# Building a Helical Binder Against a DNA Mimic Protein

The surface covered here is mostly helical, with loop residues at its edge. It mixes greasy side chains, aromatic rings, asparagines and a few charged groups, so a binder meets several kinds of chemistry within a small area. It belongs to the DMP19 C-terminal domain-containing protein, a bacterial DNA mimic protein. Proteins of this class are typically acidic and imitate the charge pattern of DNA.

The binder is a small protein of three helices. Every structure and every binding effect described here is computed, not measured in a laboratory.

Target sequence: MTNNEIIEKKYAEAVVGIKTEWFNEVNSNWYNYIMELPVDLQTTYLVVVLHNQIFNGGFHQYFINGYGQFASETIDALKRIGASKRAKNLNDAFEIVNTENDIDFVFREKLMSKEINKLFKEDDLFDPLDELDTQYYNEEKEDIEELLGNYLRKL

Starting binder sequence: MSEKKEEYINIIYEILLKNAAAFVFGKKEKLGELYAKLQNLLNKAKELEDDEDELSEIAYEIAEVAKEVIEELR

Helix 1 supplies most of the starting contacts. Binder Tyr13 and Leu17 lie against target Phe23, Ala20 and Ala21 meet target Tyr11, and Phe25 sits among target Ile7, His51, Ile144 and Glu145. From helix 2, binder Tyr35 reaches target Asn52 and Asn56. Each variant below is compared with the parent sequence, the best design so far, and replaces it only if binding is predicted to improve.

## The middle of helix 1

Were the binder to take on Tyr13 to Met, the predicted result would be a loss of binding. Tyr13 packs against target Thr20 and Phe23, while Met13 keeps only Phe23. Nearby, binder Asn10 gains contact with Thr20 and a hydrogen bond to Asn24, and Leu17 reaches Tyr45, but these do not make up the difference. A likely reason is that Met lacks both the aromatic ring and the hydroxyl of Tyr. The parent sequence stands.

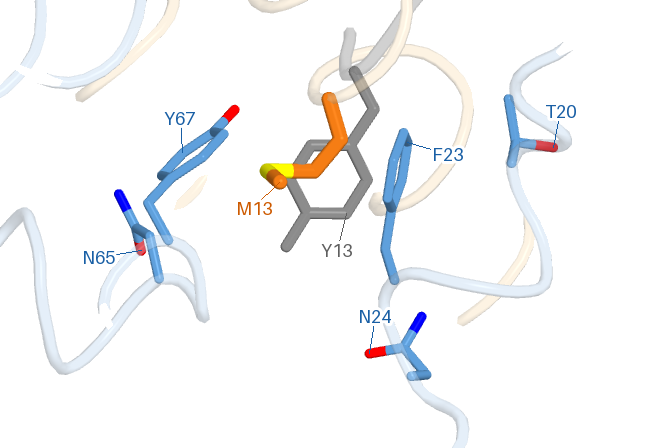
Tyr13 to Met, with the old side chain in gray, the new one in orange and target residues, including Thr20, Phe23 and Asn24, in blue. Dashes in these pictures mark polar contacts in a single prediction; a bond that most other predictions lack is treated as absent in the text.

Relative to the parent sequence, Glu14 to Ser is predicted to make the interaction with the target neither stronger nor weaker. Position 14, also on helix 1, only grazes target Thr20, and the shorter Ser does the same. With so little contact at stake, losing the negative charge probably costs little. Glu14 is kept.

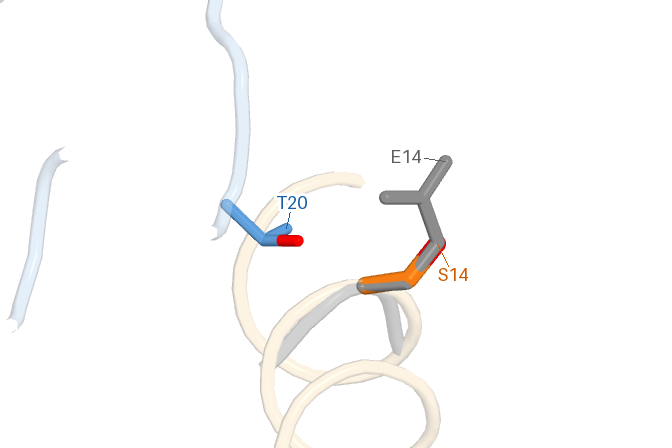
Glu14 to Ser, beside target Thr20.

With Ala21 to Phe, the predicted association of this binder with the target seems to hold. Ala21 touches only target Tyr11, whereas the much larger Phe21 also packs on Asn4, Ile7 and Glu8. Elsewhere, binder Lys46 comes near target Lys114, a pairing of like charges that may offset part of the gain. The extra contact brings no predicted advantage, and Ala21 remains.

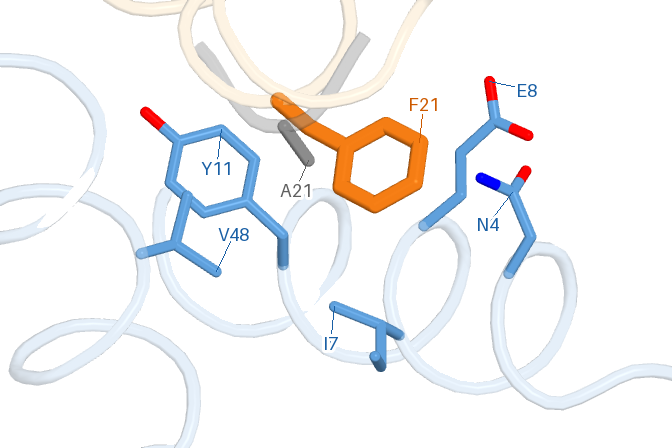
Ala21 to Phe, near target Asn4, Ile7, Glu8, Tyr11 and Val48.

For the paired replacements Tyr13 to Gln and Asn40 to Asp, the predicted outcome is no change in affinity. Gln13 still packs on target Thr20 and Phe23, as Tyr13 does. Position 40, on helix 2, has no lasting contact with the target before or after. Gln is polar, as Tyr is in part, which may help it stand in where Met does not, though the pairing leaves this unproven. Neither replacement is carried forward.

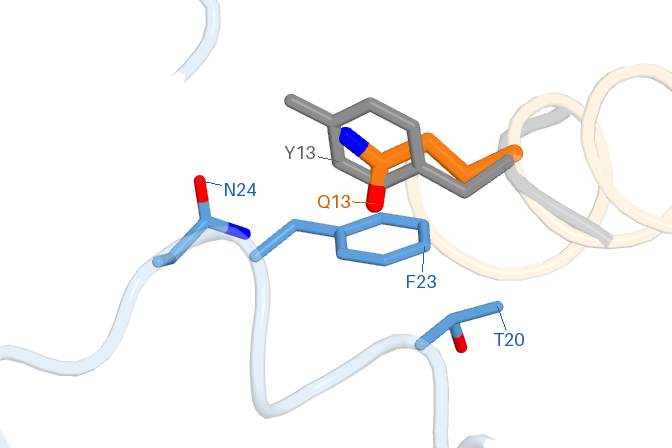
Tyr13 to Gln, near target Thr20, Phe23 and Asn24.

## Around Phe25 and its helix 1 neighbours

Were the binder to take on Asn10 to Gln and Phe25 to Tyr together, the predicted result would be a large loss of binding. In the parent sequence, Asn10 brushes target Thr20 and Glu21, while Phe25 packs on Ile7, His51, Ile144 and Glu145. For the variant, the model does not settle on a trustworthy arrangement, so its contacts cannot be read. Tyr brings a polar hydroxyl to a partly greasy site, a possible cost, but the two replacements cannot be separated here. Both are dropped.

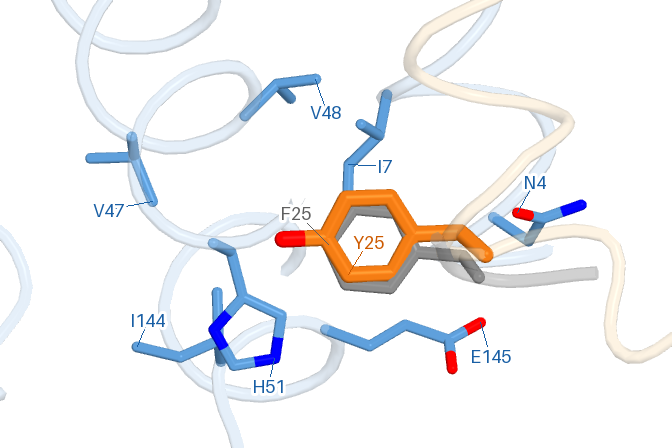
Phe25 to Tyr, near target Ile7, Val48, His51, Ile144 and Glu145.

Relative to the parent sequence, Glu14 to Tyr combined with Phe25 to Gln is predicted to make the interaction with the target much weaker. Again the computed complex gives no dependable placement. Gln is polar and has no aromatic ring, so it is a poor chemical match for Phe beside Ile7 and Ile144. That is a plausible contribution, not an established cause, because Glu14 changes at the same time. The parent sequence is unchanged.

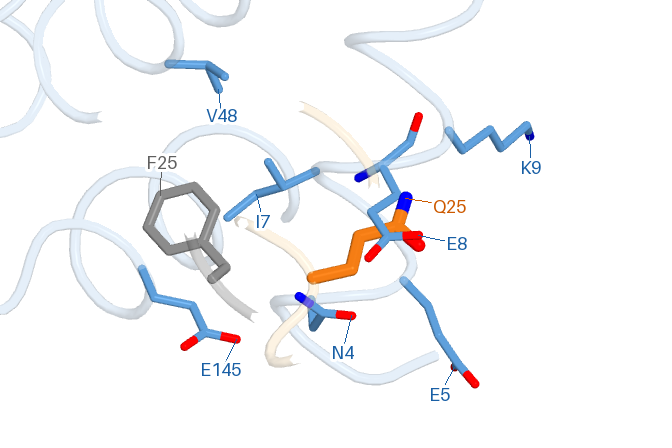
Phe25 to Gln, with the variant laid onto the earlier design's pose, near target Asn4, Ile7, Glu8, Val48 and Glu145.

With Ile9 to Thr, the predicted association of this binder with the target seems to hold. Ile9, toward the start of helix 1, makes only slight contact with target Asn24, and the smaller, more polar Thr9 makes no lasting contact at all. So little is lost that a neutral prediction is unsurprising. Ile9 stays.

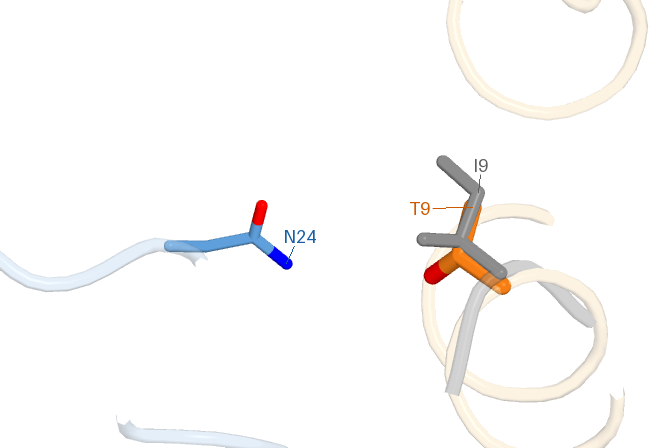
Ile9 to Thr, near target Asn24.

For Ala20 to Pro, the predicted outcome is a large loss of affinity. Ala20 sits within helix 1 and packs on target Tyr11. With Pro20, no reliable bound arrangement emerges. Proline fits poorly in the middle of a helix, so the likely problem is damage to the helix that carries most of the interface, beyond the loss of one small contact. Ala20 is retained.

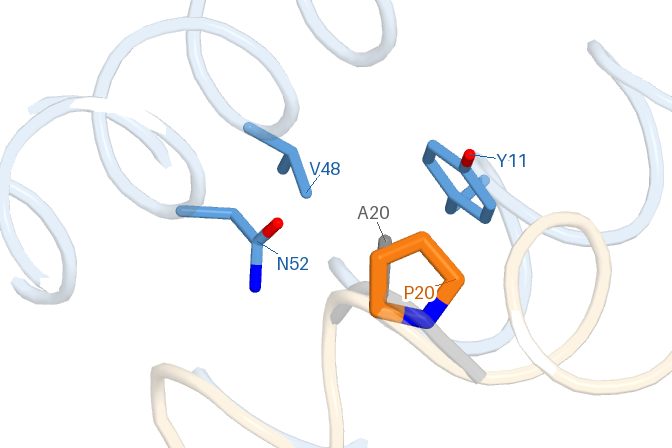
Ala20 to Pro, near target Tyr11, Val48 and Asn52.

Were the binder to take on Ala21 to Lys and Phe25 to Asn together, the predicted result would be a large loss of binding. Ala21 packs on target Tyr11 and Phe25 fills its usual site, but the variant has no pose firm enough to interpret. Lys adds charge and length, and Asn swaps an aromatic ring for a small polar group. Either could hurt, and the pair does not show which matters more. Neither is kept.

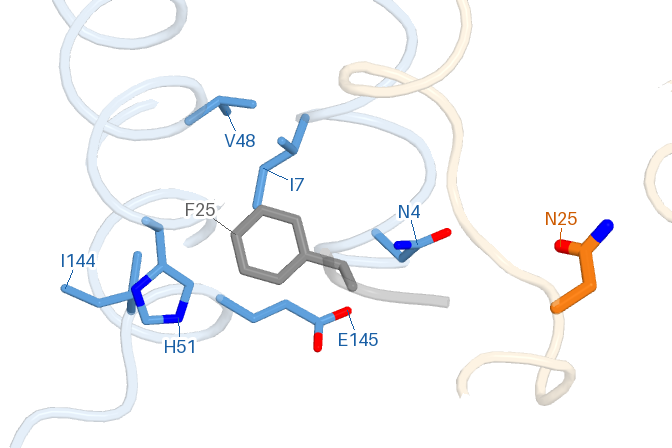
Phe25 to Asn, with the variant laid onto the earlier design's pose, near target Ile7, Val48, His51, Ile144 and Glu145.

## Position 16, position 13 and helix 3

Relative to the parent sequence, Leu16 to Met is predicted to make the interaction with the target stronger. Position 16 lies on helix 1 but has no lasting contact with the target, either as Leu or as Met. The visible change is on helix 2, where binder Gln39 now packs on target Gln61 and hydrogen-bonds to Asn65. The contacts do not show how position 16 would bring this about. Met16 joins the parent sequence.

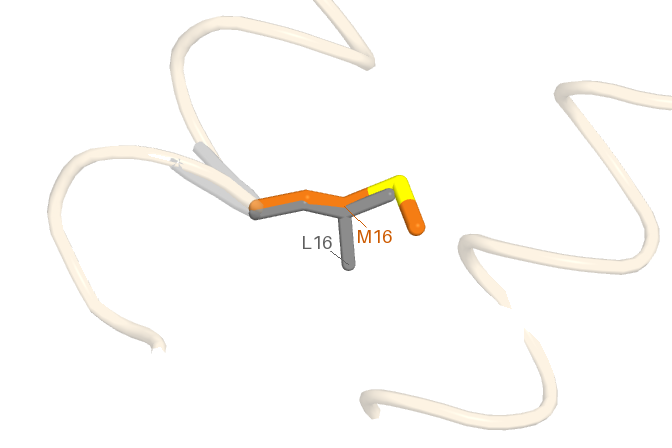
Leu16 to Met, with no target residue close enough to be drawn.

With Tyr13 to Met, now tested alongside Met16, the predicted association of this binder with the target seems to deteriorate. Here Tyr13 packs on target Thr20 and Phe23 and hydrogen-bonds to Asn24. Met13 keeps the packing but loses the hydrogen bond, which its side chain is poorly suited to make. A new salt bridge between binder Lys27 and target Glu145 does not rescue the prediction. Tyr13 stays.

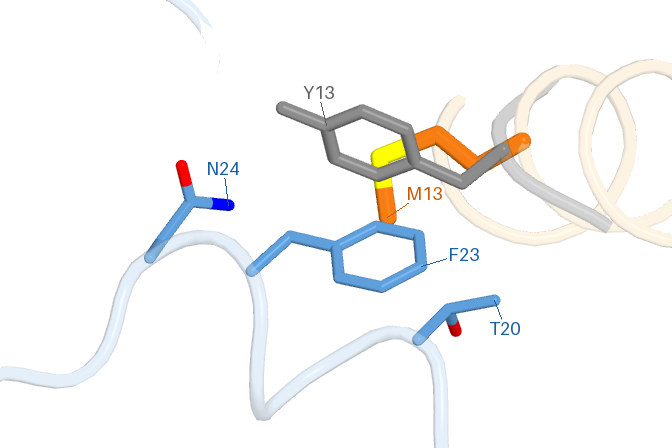
Tyr13 to Met in the presence of Met16, near target Thr20, Phe23 and Asn24.

For Leu73 to Ala, the predicted outcome is a loss of affinity. Position 73 is near the end of helix 3 and has no lasting contact with the target before or after. The salt bridge between binder Lys27 and target Glu145 appears here too, without a predicted benefit. The contacts do not explain the loss; the smaller Ala may weaken the binder's own packing. Leu73 is kept.

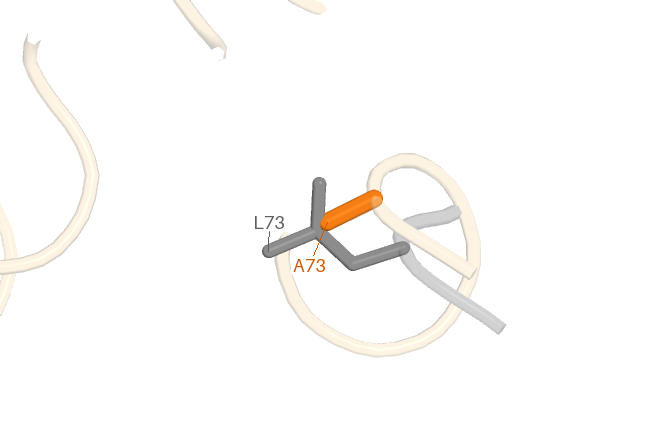
Leu73 to Ala, with no target residue close enough to be drawn.

Were the binder to take on Ser56 to Asn, the predicted result would be no change in binding. This helix 3 position is also free of lasting target contact, whichever residue is present. Exchanging one small polar side chain for a somewhat larger one away from the interface gives little reason to expect an effect. Ser56 remains.

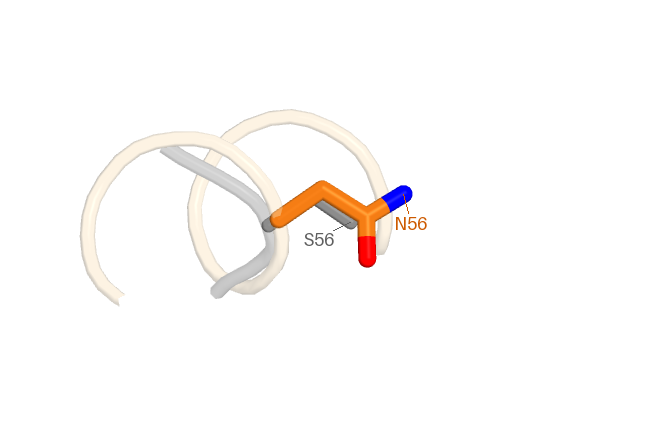
Ser56 to Asn, with no target residue close enough to be drawn.

## Along helix 1, from position 6 to position 25

Relative to the parent sequence, Phe25 to Gly is predicted to make the interaction with the target weaker. Phe25 packs on target Ile7, His51, Ile144 and Glu145, whereas Gly25 merely skims Asn4 and Glu145. Nearby binder residues shift: Ala20 and Phe23 gain contact with target Asn52, while Val24 exchanges His51 and Asn52 for Val48, and Leu17 loses Phe23. The likely cause is the missing bulk of the ring. Phe25 stays.

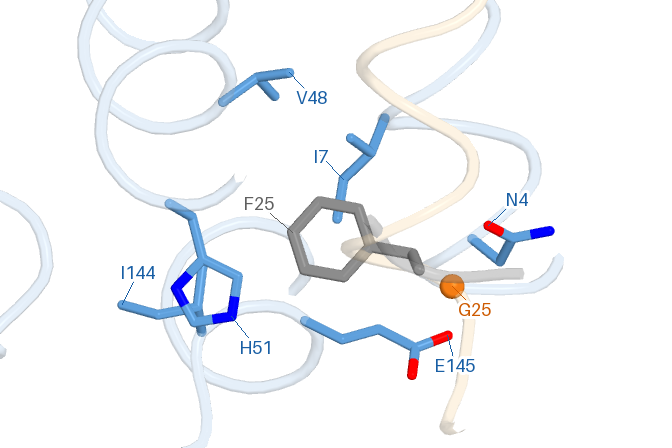
Phe25 to Gly, near target Asn4, Ile7, Val48, His51, Ile144 and Glu145.

With Leu17 to Glu and Phe23 to His together, the predicted association of this binder with the target seems to improve. Leu17 packs on target Val15, Ile18 and Phe23. Glu17 keeps Phe23, adds packing on Tyr45, and hydrogen-bonds to Tyr45 and Tyr67; the backbone hydrogen bond to Tyr11 persists. His23 hydrogen-bonds to target Asn52, which binder Phe23 only brushes.

Other contacts rearrange as well. The side chain of binder Tyr13 gives up Thr20 and its bond to Asn24 for a hydrogen bond to the backbone of Asn65, and Tyr35 loses its bond to Asn52. New polar pairing is the likely benefit, but credit cannot be divided between the two replacements. Both enter the parent sequence.

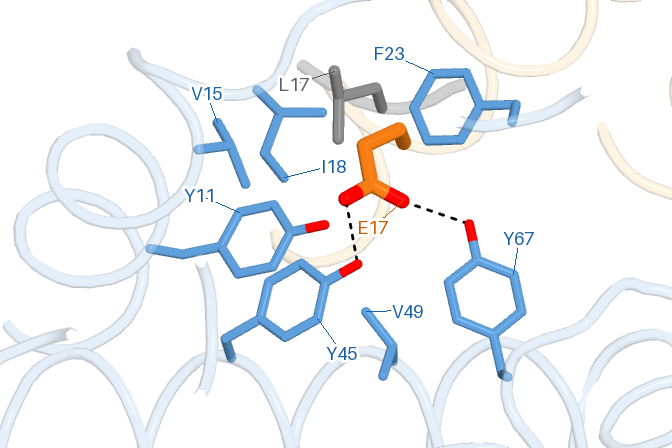
Leu17 to Glu, near target Tyr11, Val15, Ile18, Phe23, Tyr45 and Tyr67.

For Glu6 to Lys, the predicted outcome is no change in affinity. Position 6, near the start of helix 1, lightly touches target Asn24 with either side chain. The charge reverses, but Asn24 is neutral and gives neither charge a strong partner, which fits the flat prediction. Glu6 is kept.

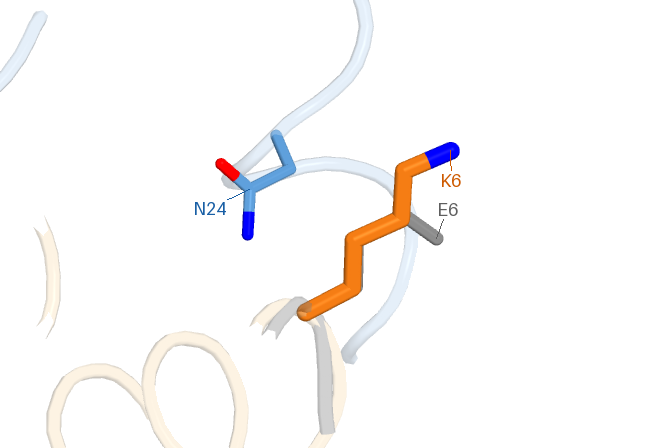
Glu6 to Lys, near target Asn24.

Were the binder to take on Phe25 to Tyr, this time without a second replacement, the predicted result would be a loss of binding. Tyr25 keeps every target contact of Phe25, adds Asn4 and Val48, and gains a backbone hydrogen bond to Asn4. Against that, binder Ile9 loses Asn24, and Ala36 loses its backbone hydrogen bond to Asn56. The added hydroxyl may be poorly accommodated among greasy neighbours. Phe25 remains.

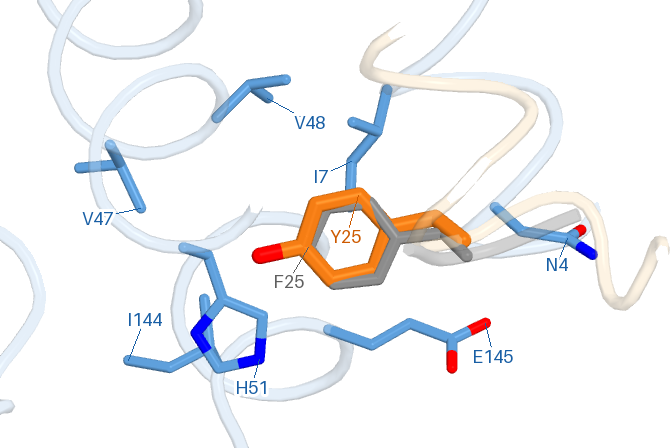
Phe25 to Tyr in the presence of Glu17 and His23, near target Asn4, Ile7, Val48, His51, Ile144 and Glu145.

Relative to the parent sequence, Ala21 to Val is predicted to make the interaction with the target stronger. Ala21 now packs on target Glu8 and Tyr11, and Val21 adds Ile7 and Val48. Binder Glu17 also packs on Tyr67. Val is greasy and modestly larger than Ala, which suits Ile7 and Val48; the neutral prediction for Phe21, made in an earlier parent sequence, suggests that more bulk is not automatically better. Val21 is carried forward.

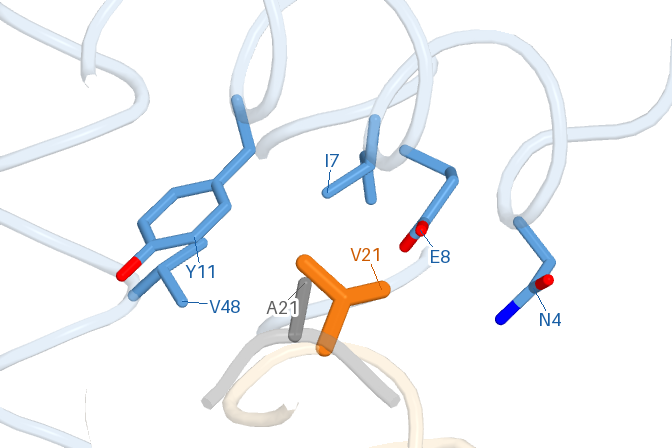
Ala21 to Val, near target Asn4, Ile7, Glu8, Tyr11 and Val48.

With Tyr13 to Met, now beside Glu17, His23 and Val21, the predicted association of this binder with the target seems to hold. Met13 still packs on target Phe23, Asn65 and Tyr67 but loses the side-chain hydrogen bond to the backbone of Asn65. Binder His23 and Tyr35 gain packing on Asn56, and Val24 gains Phe55, while Glu17 loses its packing on Tyr67. These gains may offset the lost bond. Tyr13 is retained.

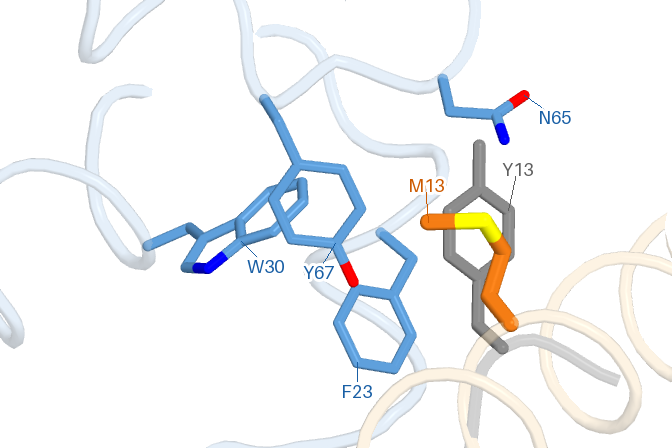
Tyr13 to Met in the presence of Val21, near target Phe23, Trp30, Asn65 and Tyr67.

## The assembled interface

The best design carries Leu16 to Met, Leu17 to Glu, Ala21 to Val and Phe23 to His. It is predicted to bind far better than the starting design, with a confidently modelled interface.

Final binder sequence: MSEKKEEYINIIYEIMEKNAVAHVFGKKEKLGELYAKLQNLLNKAKELEDDEDELSEIAYEIAEVAKEVIEELR

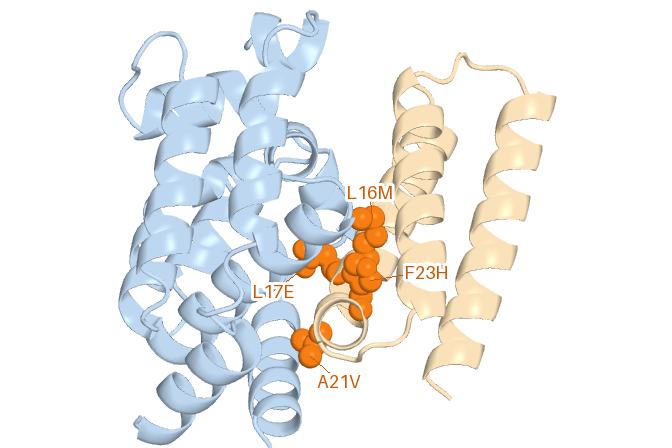
The whole final complex, with the target in pale blue, the binder in pale orange and the side chains that differ from the start as orange spheres.

## What this target wants from a binder

The predictions favor a binder whose first helix stays intact and carries most of the interface. At position 25 they favor Phe, set among target Ile7, His51, Ile144 and Glu145. Gly and Tyr are each predicted to weaken binding on their own; Gln and Asn appear only in pairs that fare much worse, so their separate costs are unknown.

One helical turn earlier, position 21 favors a modest greasy side chain. Val is predicted to help, Phe is neutral in an earlier parent sequence, and Lys is untested alone. Ala suits position 20, where Pro is best avoided.

Toward target Tyr45, Tyr67 and Asn52, polar side chains look useful: Glu at 17 and His at 23, a pair whose shares remain unresolved. Position 13 depends on its surroundings. Tyr is predicted to beat Met in the earlier parent sequences but not in the last, and Gln, tested alongside a change at 40, is neutral.

Positions 6, 9 and 14 tolerate the single replacements tried, so they offer little leverage. Residues without target contact still deserve care: Met at 16 is predicted to help and Ala at 73 to hurt, for reasons the contacts leave open. On helix 2, Gln39 offers polar contact with target Gln61 and Asn65, while Lys46 sits near target Lys114, a like-charge pairing that no variant here tests directly.